Researcher: This site on a PadR N-terminal domain-containing transcription regulator from Halobacteria mixes greasy helical surfaces with charged side chains and exposed loop backbone. How does a 64-residue minibinder cover the grease while satisfying the polar groups?

The target is: MAKWLQSGRRRDMCVLLAAAEDGELSGQRLKTRLERRYDTRIEPQSFYGALDALESAGFVVHREDGIADKYSLTEAGEQRLRNQFEWMREALSEES

The starting binder is: NEEEEDSYIEWMQALISLYVRKKDVKEATSMLDFLSDYASRTTSNPKIKEEVEKLAKKVEKLKQ

Computed backbone of the complex, before any changes:
């Protein structure tokens, strides 16, 4: 269960980035949306640590352009999000 | 349970948004059809129905 919670946070961060109208969010807006989703505060170190892990894995890219602070999914991150859902899609269909 | 269903709905909405930005009509349409069916069986939340309608308009625009 602890693995699912950690994995679920990183997945949910990717889901929020994919859902963003422009395909990107600032770190602070992503954190705020994630906290709203869980109805709890997330420590900055924990949040940015998870974001760094996604970046290190090649799933998320960070862009700083002047005062702009934006995160978005890489192609690999997009593909992983799609592939994980497709694997689960069969389970969702079979349950119904 | 409702939390899992909401999470899956959000995931599907995100994938449709992704497919629309990539102009992938086939995948966007396929996922939209799945989401519409899933949401109708699992929730009566009017906000979800409204969001599905918004996505449907975006996918239709992509076909044109």
């Amino acid at each position: 269960m602890a693995k699912w919670l950690q994995s679920g946070r990183r997945r949910d961060m990717c889901v929020l980035l994919a859902a963003a109208e422009d395909g990107e969010l600032s770190g602070q807006r992503l954190k705020t949306r994630l906290e709203r989703r869980y109805d709890t505060r997330i420590e900055p170190q924990s949040f940015y640590g998870a974001l760094d892990a996604l970046e290190s894995a090649g799933f998320v890219v960070h862009r700083e352009d002047g005062i702009a602070d934006k995160y978005s999914l890489t192609e690999a991150g997009e593909q992983r999000l799609r592939n994980q859902f497709e694997w689960m899609r069969e389970a969702l269909s079979e349950e119904s | 349970n409702e939390e899992e269903e909401d999470s899956y709905i959000e995931w599907m909405q995100a994938l449709i948004s992704l497919y629309v930005r990539k102009k992938d009509v086939k995948e966007a349409t396929s996922m939209l059809d799945f989401l519409s069916d899933y949401a109708s069986r699992t929730t009566s939340n009017p906000k979800i129905k409204e969001e599905v309608e918004k996505l449907a308009k975006k996918v239709e625009k992509l076909k044109q």

Modeller: It lays its first helix across the site, with the second alongside. Every structure and binding effect here is computed, not measured. Each variant is compared with the parent sequence, meaning the best binder so far.

Researcher: Does W11Q/A14G/Y38F favour binding or disfavour it?

Modeller: Disfavours it, by prediction. The binder's W11 lies against the target's R11, V15, L81, Q84, F85 and M88 and hydrogen-bonds to the L81 backbone. Glutamine keeps only V15 and M88. Glycine gives up most of alanine's contact with target V15, A18 and A19, while phenylalanine settles against target L92.

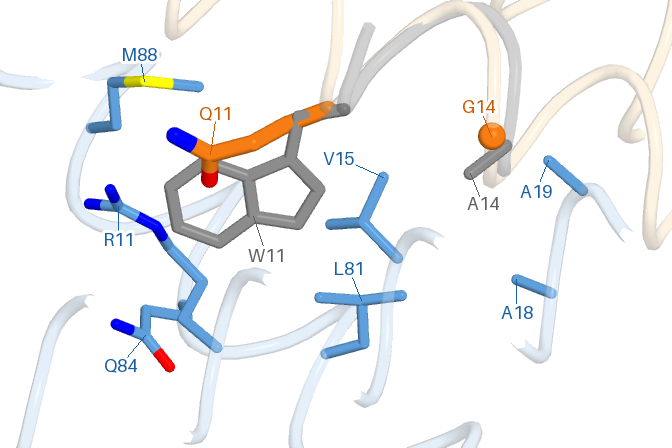
W11Q and A14G, with old side chains gray and new ones orange, near target V15, A18 and M88 in blue. In every panel, a dashed line is a polar contact in that particular model; the text goes by what most predictions agree on, which may be fewer bonds.

Researcher: Does E3D/R21M bind less well than the parent sequence?

Modeller: Yes, far less well in the prediction. The binder's R21 hydrogen-bonds to the backbone of target A18 and A20, whereas its E3 only grazes target R37. Losing the arginine is the likelier cause, but the variant has no reliable placement to inspect.

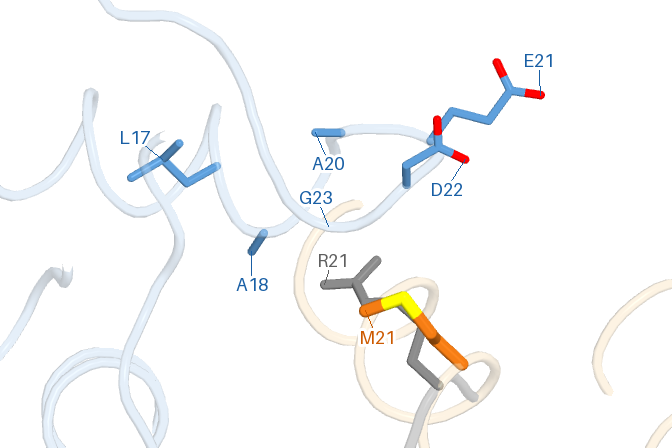
R21M beside target A18, A20 and G23.

Researcher: I'd welcome your opinion on whether W11Q/S30E pushes affinity up or down.

Modeller: Neither direction, the predictions suggest. Glutamine retains only target M88 from tryptophan's broad footprint, but the new glutamate forms a salt bridge with target R89. The gain may offset the loss. Neither replacement is kept.

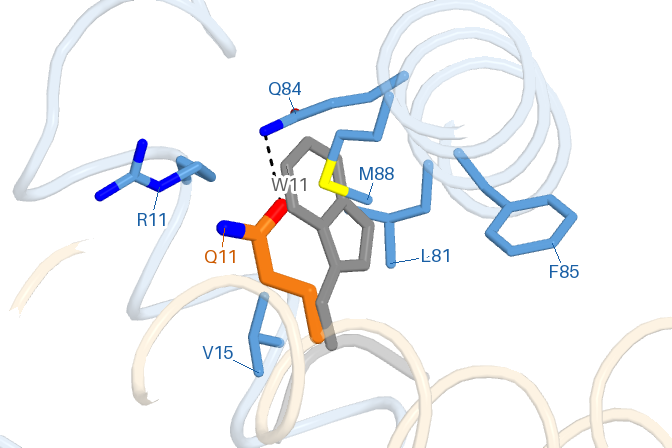
W11Q among target V15, F85 and M88.

Researcher: Does R21V/R41K help binding or hinder it?

Modeller: It is predicted to hinder it greatly, and no convincing complex emerges. The binder's R41 has no steady partner in the parent sequence, so suspicion falls on position 21, where valine's side chain cannot donate hydrogen bonds to the target's backbone.

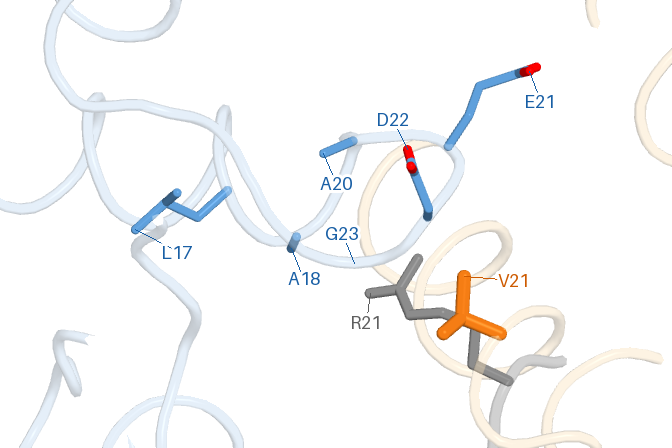
R21V near target A18, A20 and G23.

Researcher: Does E10Y/W11Q/A14G bind less well?

Modeller: No, it is predicted to bind far better, and becomes the parent sequence. Binder position 10 trades a salt bridge with target R37 for packing against V15, L16 and R37. The binder's Q11 touches target R11, V15 and M88 and hydrogen-bonds to Q84, while its G14 makes little contact. Since W11Q/A14G also appears in a losing variant, tyrosine's nonpolar coverage plausibly drives the gain, though it is not isolated.

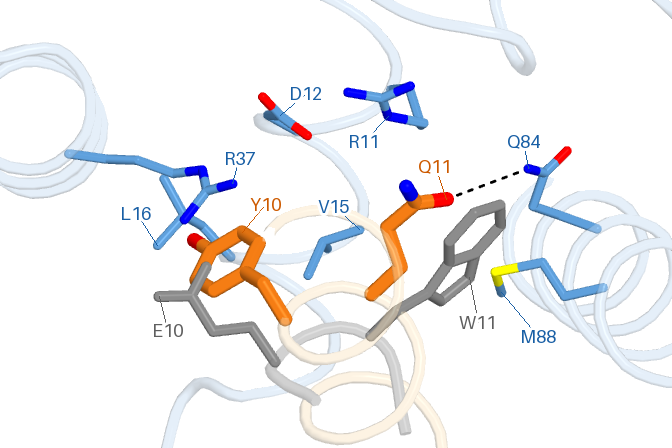
E10Y and W11Q with target V15, L16, R37 and Q84.

Researcher: Does L18F/R21K/R41I move affinity up or down?

Modeller: Sharply down, as modelled, with no dependable binding geometry. In this parent sequence, R41 bonds to the target's L92 backbone and pairs with its E94, neither of which isoleucine can do. Lysine keeps the charge at binder position 21 but may not bridge two backbone groups, and phenylalanine adds bulk by target A18 and E78. Their effects cannot be separated.

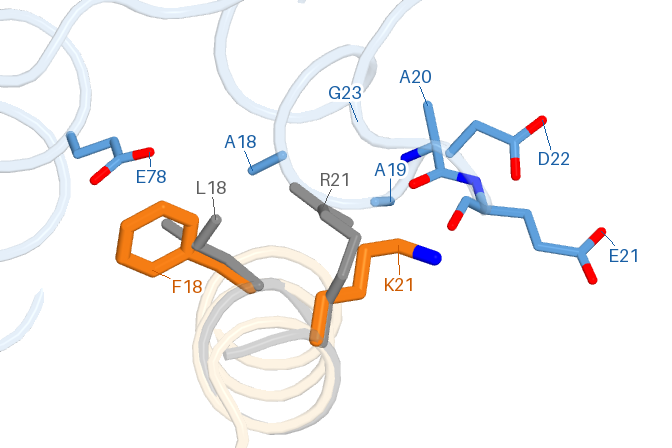
R21K and L18F, laid onto the earlier design's pose, near target A18, A20 and E78.

Researcher: Is E27S/Y38F favourable or unfavourable?

Modeller: Strongly unfavourable, by prediction. Serine loses the salt bridge to target R82. Phenylalanine still rests on target L92 but lacks tyrosine's hydroxyl. Several first-helix contacts also disappear, including the hydrogen bond to target Q84.

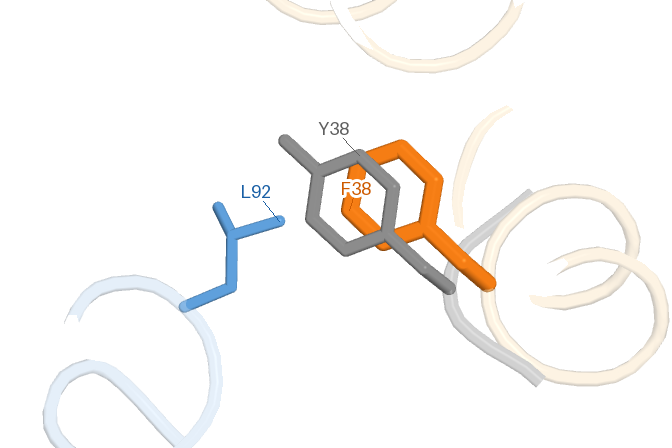
Y38F against target L92.

Researcher: Is E4R/M31V a weaker binder than the parent sequence?

Modeller: No, its predicted binding is better, and both replacements carry forward. Binder position 4 has no lasting contact either way. Valine keeps methionine's contact with target F85 while releasing R82. Elsewhere, the binder's D6 gains a salt bridge to target R37 and its Y10 reaches target D12, so the smaller side chain may let the helices settle differently.

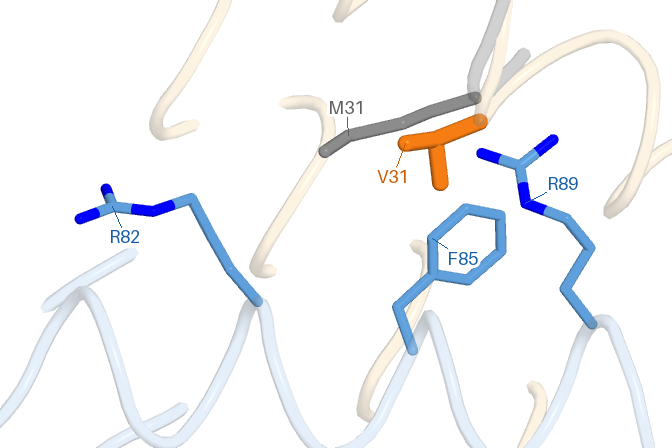
M31V near target R82 and F85.

Researcher: Which way would you expect S17A/S30E/R41K to push affinity?

Modeller: Neither way, it seems from the predictions, so the parent sequence stays. Alanine touches target A19 as serine does. Glutamate pairs with target R82 and R89 but approaches the like-charged E86, and lysine loses arginine's hold on target L92 and E94. These changes may cancel.

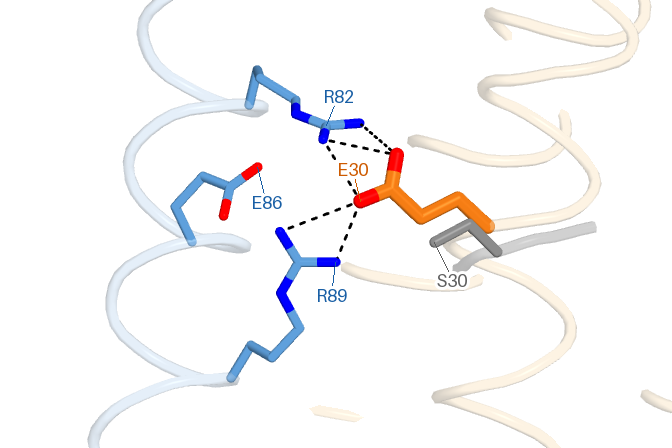
S30E among target R82, E86 and R89.

Researcher: Does K22A/V31A/R41Y favour binding or disfavour it?

Modeller: Disfavours it heavily, as computed. Alanine at binder position 31 still meets target F85, but K22A removes the salt bridge to target E78, and R41Y lets go of target L92 and E94. Polar attachments vanish at both ends of the site.

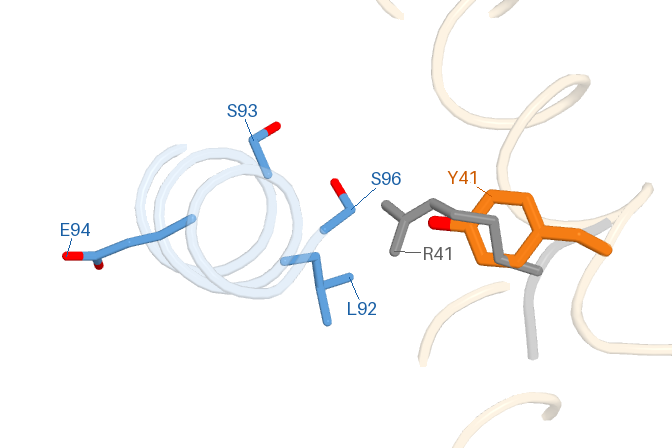
R41Y beside target L92, S93 and E94.

Researcher: Does Y10E/L18K bind less well?

Modeller: Yes, predicted binding is far poorer, and the binder cannot be placed with confidence. Y10E removes the ring covering target D12, V15, L16 and R37. Lysine could in principle pair with target E78, which the leucine touches, but no rescue is evident.

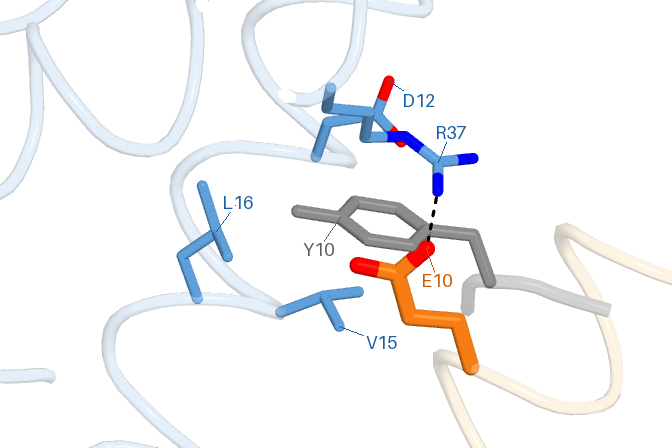
Y10E near target D12, V15, L16 and R37.

Researcher: Your opinion on L15Y/Y38F/R41K: affinity up or down?

Modeller: Far down, in the prediction. Tyrosine keeps leucine's contacts with target L81 and F85 but loses R82, perhaps fitting this surface poorly. Phenylalanine still meets target L92, while lysine again fails to hold that loop.

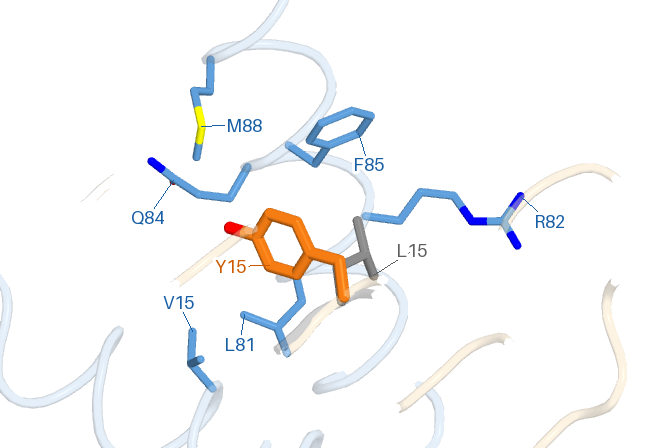
L15Y among target L81, R82 and F85.

Researcher: Does L18F/D37N help or hinder?

Modeller: Neither, apparently, in predicted binding, and it is not kept. Phenylalanine adds contact with target A18, and asparagine removes a negative charge near target E94. Against that, the binder loses its salt bridge to target E78 and its packing on L81.

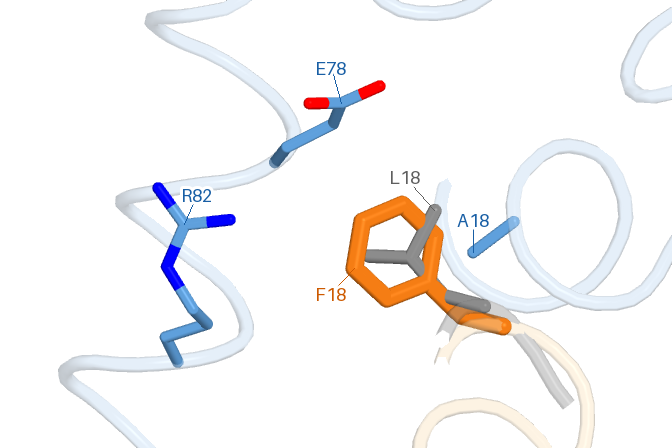
L18F near target A18 and E78.

Researcher: Does R4E/V31T bind less well than the parent sequence?

Modeller: No, about as well by prediction, so the parent sequence stands. Binder position 4 lacks a steady partner with either charge, and threonine, shaped much like valine, preserves the contact with target F85.

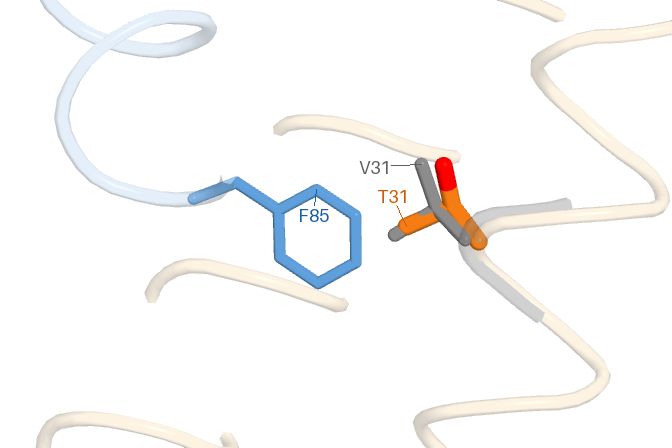
V31T against target F85.

Researcher: Would S30Y/V31F/R41Y raise affinity or lower it?

Modeller: Lower it greatly, as modelled. S30Y gives up a hydrogen bond to target R89 for glancing contacts, and R41Y releases target L92 and E94. Phenylalanine reaches target R82 as well as F85, but the first helix loses contacts with target V15, W87 and M88, possibly because the added bulk shifts it.

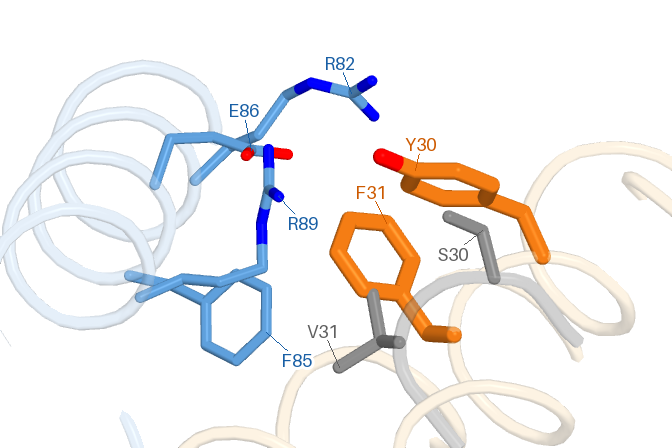
V31F and S30Y beside target R82, F85 and R89.

Researcher: Does Y8H/L15F favour binding or disfavour it?

Modeller: It is predicted to disfavour it strongly. Histidine keeps target M88 and L92 but loses W87. Phenylalanine touches more target residues than leucine, adding Q84 and M88 while dropping R82, yet the binder's D6 and R41 lose their partners. Extra local contact may cost the overall fit.

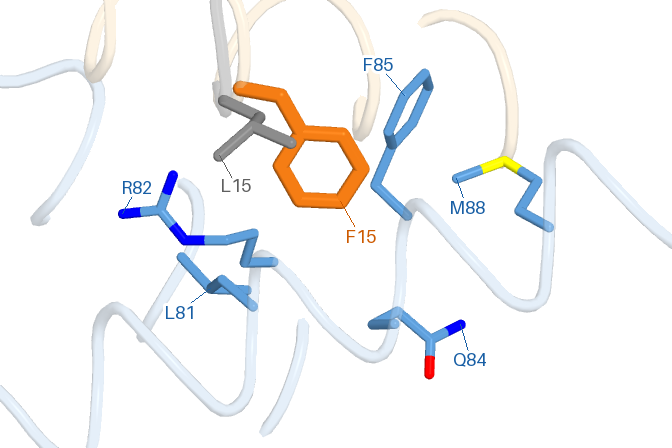
L15F among target L81, Q84, F85 and M88.

Researcher: Does Y8W/L15Y/V31Q bind less well?

Modeller: Yes, far less well by prediction. Tryptophan also misses target W87, and tyrosine at binder position 15 loses target L81. Glutamine gains a hydrogen bond to target R89, but the first helix loses its polar links to target R11 and R37.

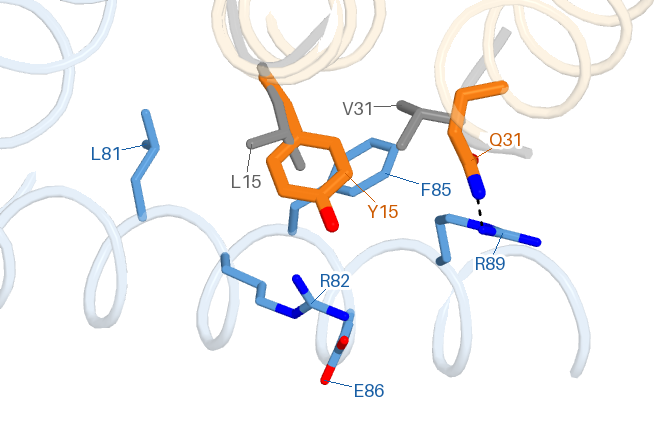
L15Y and V31Q near target L81, F85 and R89.

Researcher: Which design is best overall?

Modeller: The one carrying E4R/E10Y/W11Q/A14G/M31V, predicted to bind far better than the start, with a confidently modelled interface.

Its sequence is: NEEREDSYIYQMQGLISLYVRKKDVKEATSVLDFLSDYASRTTSNPKIKEEVEKLAKKVEKLKQ

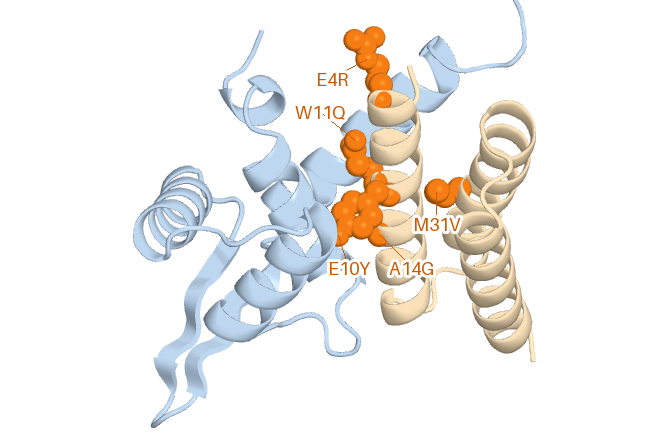
The whole final complex, with the target pale blue, the binder pale orange and side chains differing from the start as orange spheres.

Researcher: What does this target want from a binder?

Modeller: The predictions favour a nonpolar centre with side chains of the right size. On the binder, that means tyrosine at 10 over target V15 and L16, tyrosine at 8 against target W87, M88 and L92, and leucine at 15 against target L81 and F85. A compact valine or threonine at 31 joins the binder's M12 and F34 around target F85.

At the edges, they favour arginines at binder positions 21 and 41, where the guanidinium groups can hydrogen-bond to exposed target backbone, supported by salt bridges to target R37 and E78. Binder position 4 appears tolerant of either charge.

They argue against replacing either arginine, returning position 10 to glutamate or putting an aromatic ring at 15. Because the replacements come in groups, each of these preferences remains an inference.